The target was an acylphosphatase from Cloacimonadota bacterium.

Target sequence: MAVWELTVTGRVQGVGFRWFVKRLALGMEVTGWVRNMPDSSVLVLAQAQEDVLNVFVSLMRLGNSRASVAKIDISPLDDSKDYYDFEIRK

Starting nanobody, numbered sequentially along the chain: QVQLVESGGGLVQAGGSLRLSCAASGFINDDNMLAWYRQAPGKEREWVAAIISGLRLTKYADSVKGRFTISRDNAKNTVYLQMNSLKPEDTAVYYCYVFTGTEYWGQGTQVTVSA

A model of the two together, with the target as the first chain:
Amino acid sequence: MAVWELTVTGRVQGVGFRWFVKRLALGMEVTGWVRNMPDSSVLVLAQAQEDVLNVFVSLMRLGNSRASVAKIDISPLDDSKDYYDFEIRK
Amino acid sequence: QVQLVESGGGLVQAGGSLRLSCAASGFINDDNMLAWYRQAPGKEREWVAAIISGLRLTKYADSVKGRFTISRDNAKNTVYLQMNSLKPEDTAVYYCYVFTGTEYWGQGTQVTVSA
Repeated sequence: MAVWELTVTGRVQGVGFRWFVKRLALGMEVTGWVRNMPDSSVLVLAQAQEDVLNVFVSLMRLGNSRASVAKIDISPLDDSKDYYDFEIRK
Repeated sequence: QVQLVESGGGLVQAGGSLRLSCAASGFINDDNMLAWYRQAPGKEREWVAAIISGLRLTKYADSVKGRFTISRDNAKNTVYLQMNSLKPEDTAVYYCYVFTGTEYWGQGTQVTVSA
């Protein structure tokens, strides 16, 4: 199991992107959360096996029909709690 | 570490075809996504086609469906973009992309489609 903090930049707020991320995560059994950030980026915390996280990020990078993902910054985390669901946070 | 080198760009008449190649150096497994992006002058870089061969998954942008085909030759560590029925709107710099846990981009190859 690995935990990655993902900072997603581009046209990613107000376009249904957090719901797209949640739907993707649930379909792949990725746990964690997603939230909008004040700087217009989206922050995602994702927990899964590392090979699953690679595919999750790849598909998230393509976005939904209304979003335009410009960049994803990946920060692996060493110590984190376990996550059992995937939620949208305010 | 992965390095990507695109080739096959050039000038072509509308309705013509081109085949882009991206040779990868370094390790890329079946579960890594390879993709082509493009950027026209004054526009945002946009994805065009993506492949994850371990999942037998290919995806295309709506603007190129039915005209472009992405494929991968694992033995040569190379990804291709076959571009048919080219339009002036396809004029752009085309970039190879791979995600292995890190994002890697090629230098780009120019495709110009004349009317």

All structures and binding changes described here were computed, not measured.

The first step made three replacements in the binder: N to F at position 29, G to L at position 54 and F to I at position 99. N29 in CDR1 and G54 in CDR2 had no stable contact with the target, while F99 in CDR3 lay against the target's N54, V57 and I74. The variant scored far below the starting design and had no reliable pose. Only position 99 had a contact to lose, but its effect could not be separated from the others.

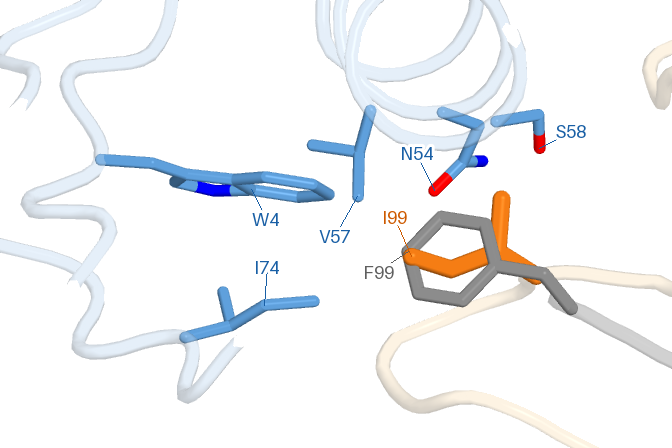
F to I at binder position 99 near target N54, V57 and I74, with the old side chain gray, the new one orange and target residues blue. Here and below, any dashes link polar atoms that lie close in one sampled model; the text goes by what most predictions agree on, which may be fewer bonds.

The next step, again from the starting design, replaced F with Q at position 99, removing the same ring from target N54, V57 and I74. It ranked about level and was not kept. The nanobody now sat differently, with Q99 hydrogen-bonding to target R35 and the backbone of K90. The tie therefore said little about whether glutamine suited the original site.

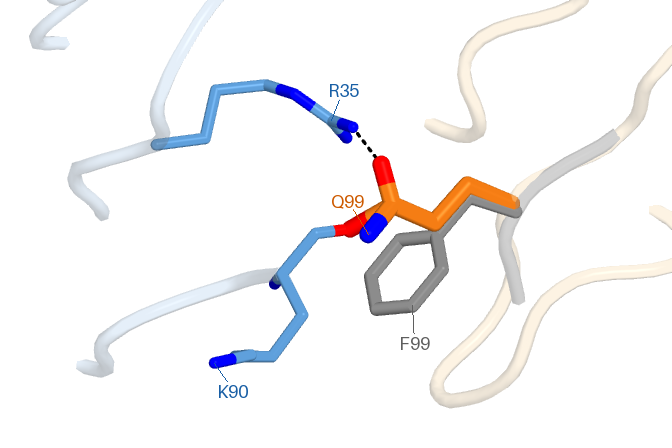
F to Q at position 99 with target R35 and K90, the old binder overlaid on the new pose.

E to I at position 103 took away a CDR3 salt bridge to the target's R61. This was predicted to be very harmful, and no convincing complex formed in the model. Isoleucine cannot pair with arginine's positive charge, so the lost bridge was the likely cause.

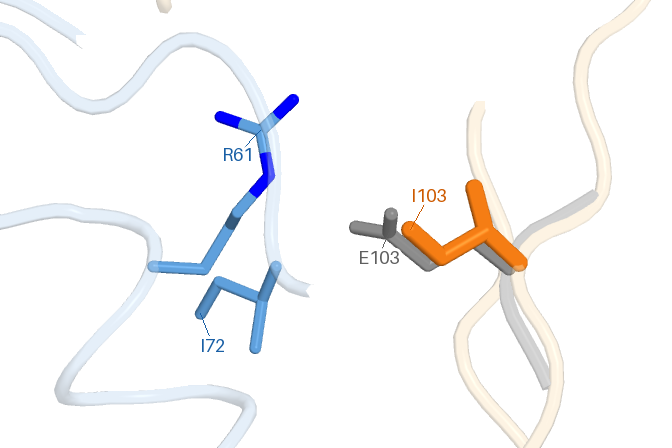
E to I at position 103 with target R61 and I72, overlaid on the earlier pose.

Two CDR2 replacements followed, A to Q at position 50 and L to I at position 55. A50 had rested on target L62, and L55 on target V55. The pair came out far behind in the prediction, with no dependable placement. Glutamine may have been too long and polar beside L62, or isoleucine's branching may have fitted poorly against V55.

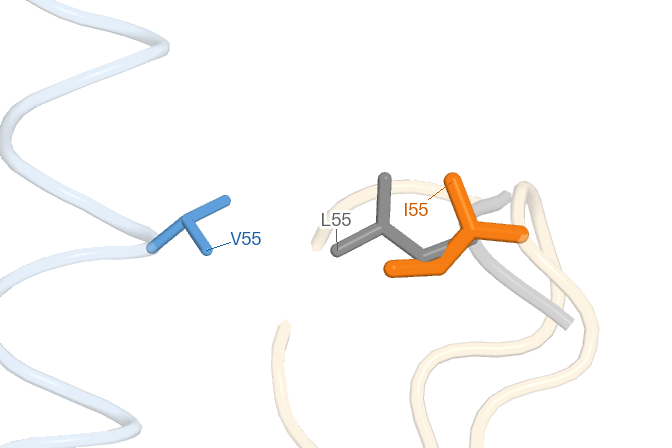
L to I at position 55 with target V55, overlaid on the earlier pose.

The next step combined I to V at position 52, Y to K at position 97 and T to N at position 100. In CDR2, I52 had grazed target V55 and L59. In CDR3, Y97 had packed against target R61, and T100 had brushed target N54. The variant ranked far worse, and its pose was uncertain. A lysine beside an arginine could be repulsive, though that replacement was not tested alone.

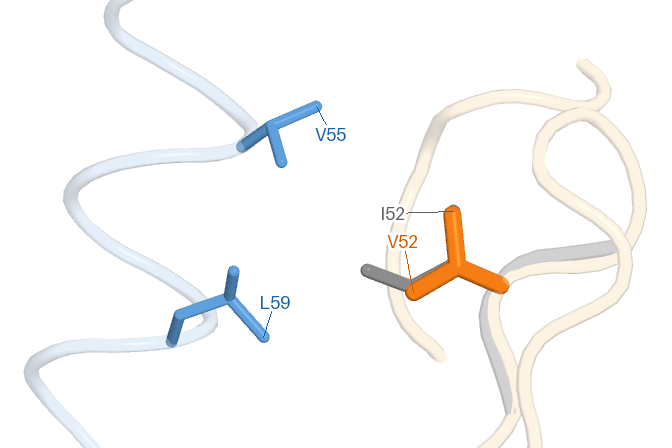
I to V at position 52 with target V55 and L59, overlaid on the earlier pose.

M to F at position 33 changed a CDR1 residue that lay across target S58 and L62. The result scored far below the starting design, without a trustworthy pose. Both side chains are hydrophobic, so shape probably mattered: methionine can bend along a helix surface where a rigid ring may not fit.

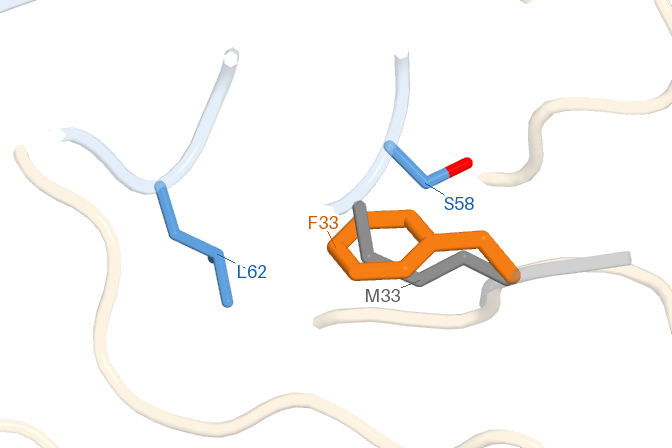
M to F at position 33 with target S58 and L62.

Next came M to N at position 33, A to F at position 50 and T to Y at position 100. M33 had touched target S58 and L62, A50 had also touched L62, and T100 had only just reached target N54. The combination was predicted to be very harmful, and the model could not place it with confidence. Two neighbors of L62 changed at once, one becoming polar and the other bulky, and either could have spoiled the packing.

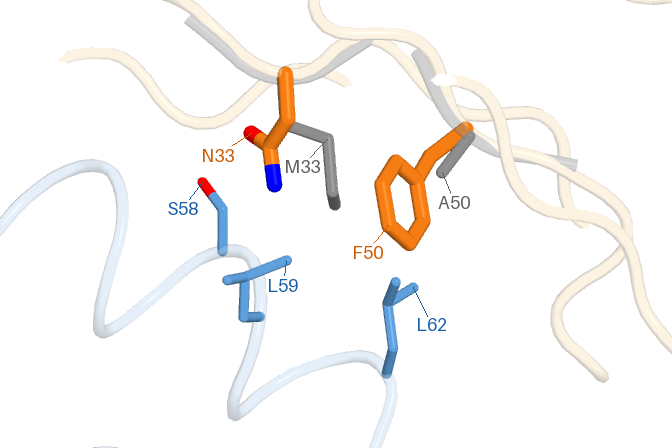
M to N at position 33 and A to F at position 50 with target S58, L59 and L62, overlaid on the earlier pose.

The following step paired N to A at position 32 with G to L at position 54. Neither old residue had made a lasting contact with the target. This variant came out far ahead in the prediction and became the best design so far, with both replacements carried forward. A32 still had no steady partner, but the binder's L54 packed against target D51 and V55. Binder D31 also settled against target D51 and N54, hydrogen-bonding to the latter, while framework E44 lost its salt bridge to target R11. Leucine plausibly covered helix surface that glycine had left bare, although A32 may have helped by reshaping CDR1. The same leucine had been in the unsuccessful first step, a reminder that a combination can hide a potentially useful change.

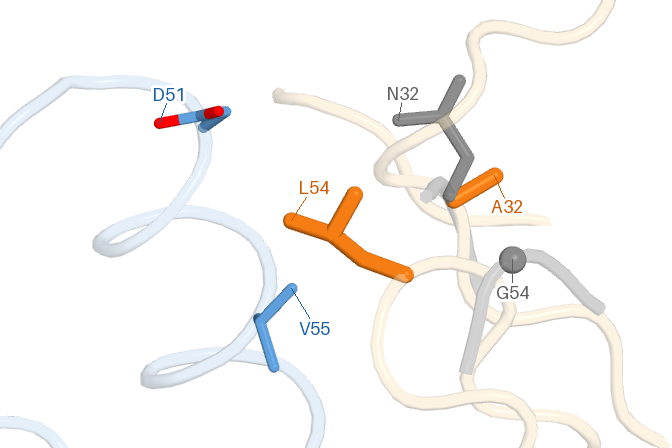
G to L at position 54 and N to A at position 32, with target D51 and V55.

On this new background, a step made D to N at position 31, I to T at position 52 and K to H at position 59. D31 had contacted target D51 and N54, I52 had lain against target L59, and the binder's K59 against target L62. The variant ranked far worse than the best design so far and lacked a credible pose. Threonine and histidine may have covered the two leucines less well, but no single cause could be assigned.

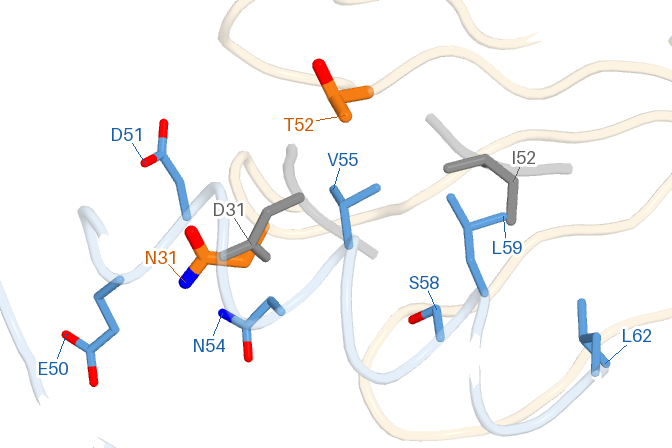
D to N at position 31 and I to T at position 52, with target residues including D51, N54 and L59.

Two neighboring CDR3 replacements came next, F to Y at position 99 and T to Y at position 100. F99 had covered target N54, V57 and I74, with T100 at the fringe of N54. The pair scored far below the best design so far, and no pose was reliable. The added hydroxyl at 99 may have been awkward on a largely nonpolar patch, or the ring at 100 may have crowded the loop.

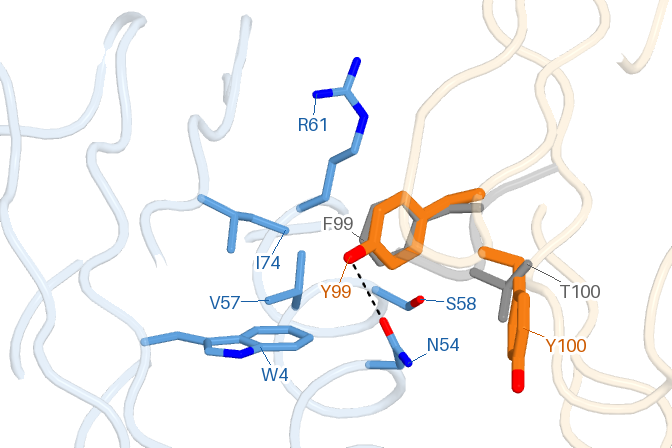
F to Y at position 99 and T to Y at position 100, with target residues including N54, V57 and I74.

F to Y at position 99 was then joined by T to R at position 100 and E to P at position 103. The old residues had supplied, respectively, the packing on target N54, V57 and I74, a light touch on N54, and the salt bridge to target R61. The prediction put this variant far behind, with no settled binding mode. Losing the acid fitted the earlier result at 103, though proline's backbone constraint and the other replacements could also have contributed.

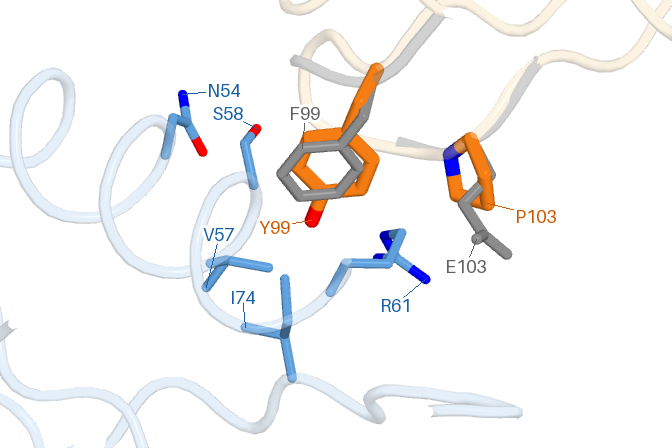
F to Y at position 99 and E to P at position 103, with target residues including V57 and R61, overlaid on the earlier pose.

D to N at position 30 altered a CDR1 residue with no regular target partner. It was predicted to be helpful and was kept in the best design so far. N30 had no regular partner either, so the contacts did not explain the gain. One possibility was that less negative charge in CDR1 eased its approach to the target's acidic D51.

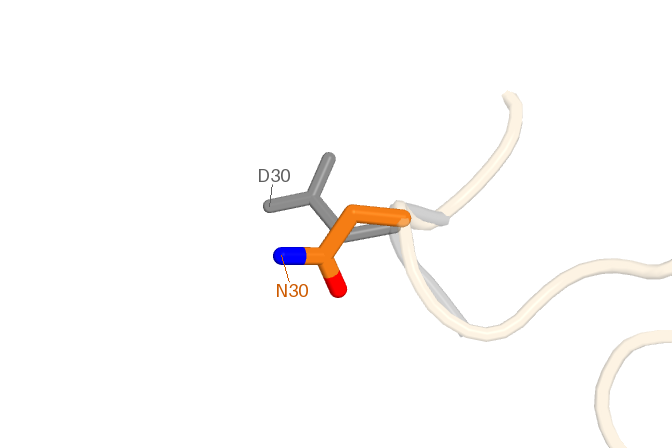
D to N at position 30, with no target residue near enough to be drawn.

The next step made L to G at position 54 and Y to I at position 97. L54 had covered target D51 and V55, and Y97 had both packed against and hydrogen-bonded to target R61. The variant ranked far worse and could not be positioned reliably. Side chains serving opposite ends of the target helix had changed together, and either loss might have been enough.

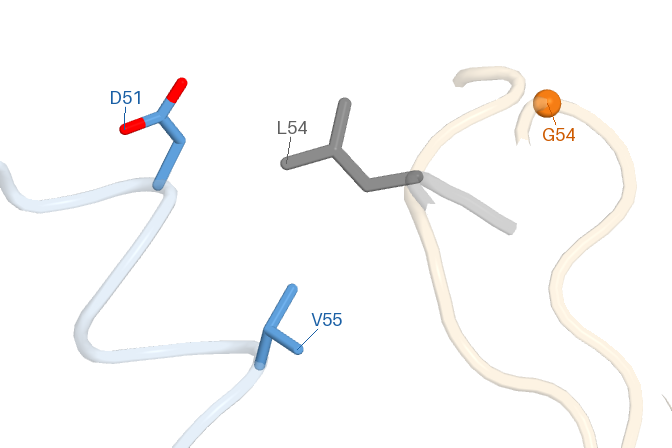
L to G at position 54 with target D51 and V55, overlaid on the earlier pose.

I to R at position 52 changed the residue resting on target L59. It came out far behind in the prediction, again without a convincing pose. A long, charged side chain was probably a poor match for this nonpolar spot.

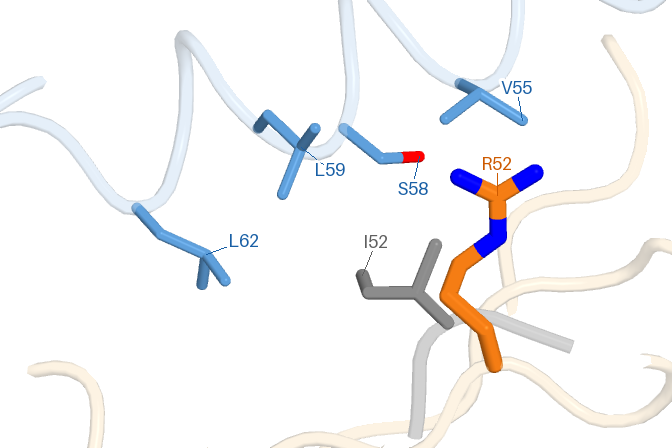
I to R at position 52 with target V55, S58, L59 and L62, overlaid on the earlier pose.

Another step brought together N to F at position 29, D to S at position 31 and F to L at position 99. N29 had no steady contact, D31 had touched target D51 and N54, and F99 had spanned target N54, V57 and I74. The variant scored above the best design so far, and all three replacements were carried forward. Neither F29 nor S31 held a contact, and L99 packed only against V57. Binder G101 lost a backbone hydrogen bond to target N54, but A32 now met that residue, M33 reached target R61, and E44 regained its salt bridge with target R11. Removing an acid near D51 may have helped, as may a smaller hydrophobic residue at 99 that let the surfaces settle. Neither was isolated.

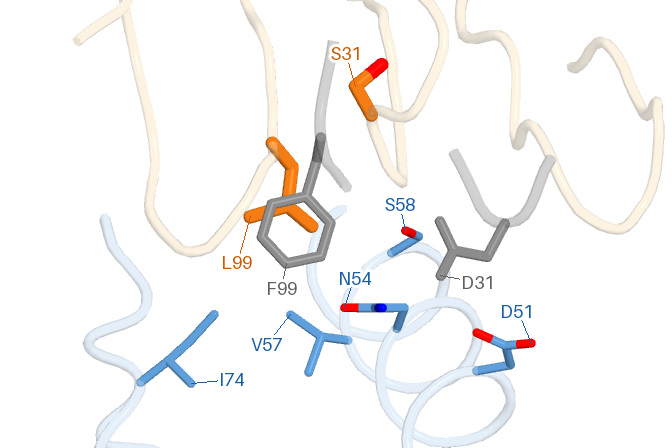
F to L at position 99 and D to S at position 31, with target D51, N54, V57, S58 and I74.

L to Q at position 99 then changed the residue lying on target V57. It was predicted to be very harmful. Q99 hydrogen-bonded to target S58, but binder M33 and E103 both lost their packing against target R61. The new bond apparently did not make up for the nonpolar contact. Glutamine had tied earlier, but on a different background and with the nanobody bound in another way.

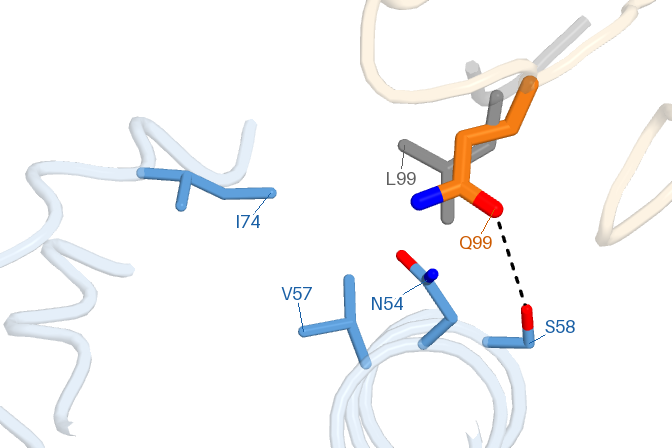
L to Q at position 99 with target N54, V57, S58 and I74.

The next step combined L to N at position 54 with Y to I at position 97, changing the residues that had met target D51 and V55 and target R61, respectively. It ranked far worse. Neither new side chain kept a stable contact, and the pose shifted. Binder I52 gained packing on target V55, but L99 left target V57, and E103 no longer packed against target R61 and K71. The two original residues seemed to help hold the whole interface in register, though their shares remained unknown.

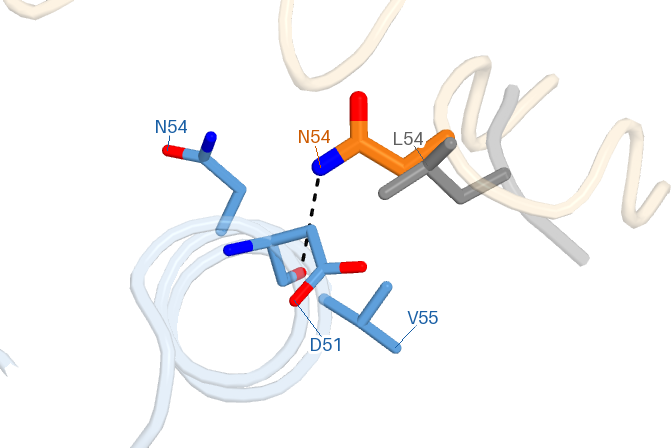
L to N at position 54 with target D51, N54 and V55.

A to S at position 50 was tried with G to S at position 101. A50 had sat against target L62, and G101 had skimmed target I74. The pair scored far below the best design so far. The nanobody adopted another pose, with S50 hydrogen-bonding to the backbone of target G27, and S101 only brushing target L62 and G63. A hydroxyl beside L62 may have disfavored the original fit, or CDR3 may have needed glycine's flexibility.

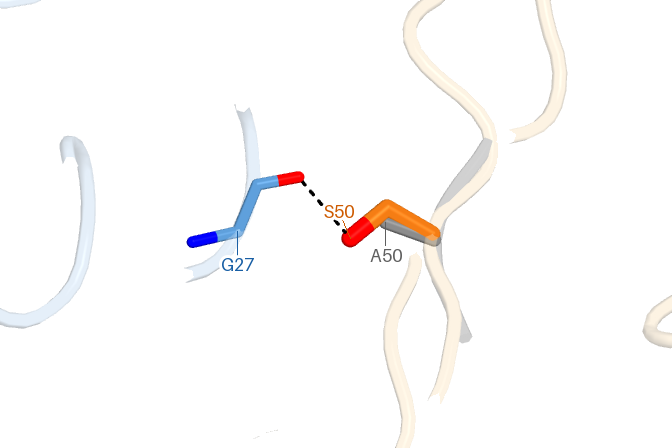
A to S at position 50 with target G27, the old binder overlaid on the new pose.

Y to A at position 97 removed the side chain that packed against target R61 and hydrogen-bonded to it. The variant came out far behind in the prediction and had no dependable pose. This single replacement showed that Y97 mattered in its own right in the model, probably because its ring and hydroxyl together held the arginine. It also fitted the poor results of the combinations with K or I here.

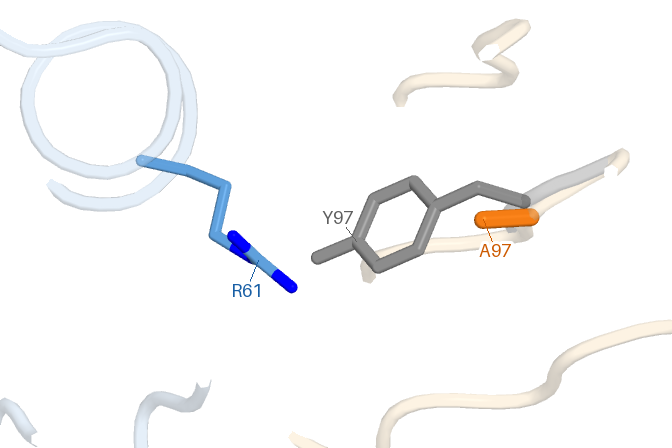
Y to A at position 97 with target R61, overlaid on the earlier pose.

The best design overall carried F29, N30, S31, A32, L54 and L99. It ranked far better than the starting design, and its interface was predicted with confidence.

Final sequence: QVQLVESGGGLVQAGGSLRLSCAASGFIFNSAMLAWYRQAPGKEREWVAAIISLLRLTKYADSVKGRFTISRDNAKNTVYLQMNSLKPEDTAVYYCYVLTGTEYWGQGTQVTVSA

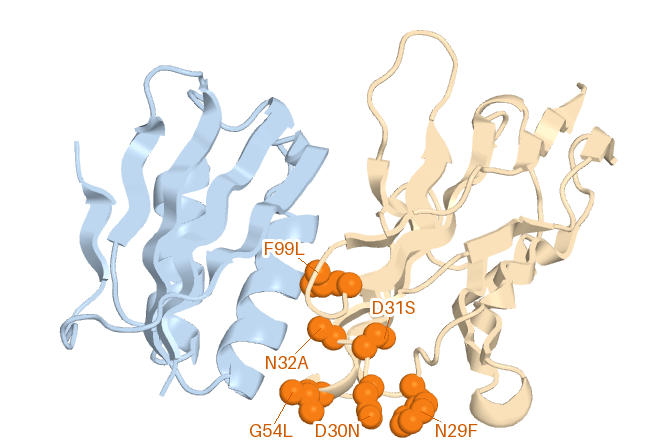
The final complex, with the target pale blue, the binder pale orange and the side chains that differ from the start as orange spheres.

The predictions favored a binder that covered the target helix from D51 to L62 and surrounded R61. That arginine was met by an acid at binder position 103, a tyrosine at 97, and packing from M33 and framework W105. E103 also reached target K71 and the backbone of I72. Removing either the acid or the tyrosine alone was predicted to be very harmful.

The rest of the helix favored closely fitting nonpolar side chains: the binder's L54 and L55 on target V55, I52 on S58 and L59, and L99 on V57. Target L62 was enclosed by binder M33, A50, K59 and framework W47, while framework E44 met target R11 and S68. These framework contacts were never tested by replacement.

The predictions argued against a rigid ring at binder position 33, arginine at 52 and, in this pose, glutamine at 99. Larger or more polar residues at 50 and replacements at 100 also fared badly, though only in combinations. At positions 30 and 31 of CDR1, near the target's D51, the better-ranked designs carried neutral residues in place of acids.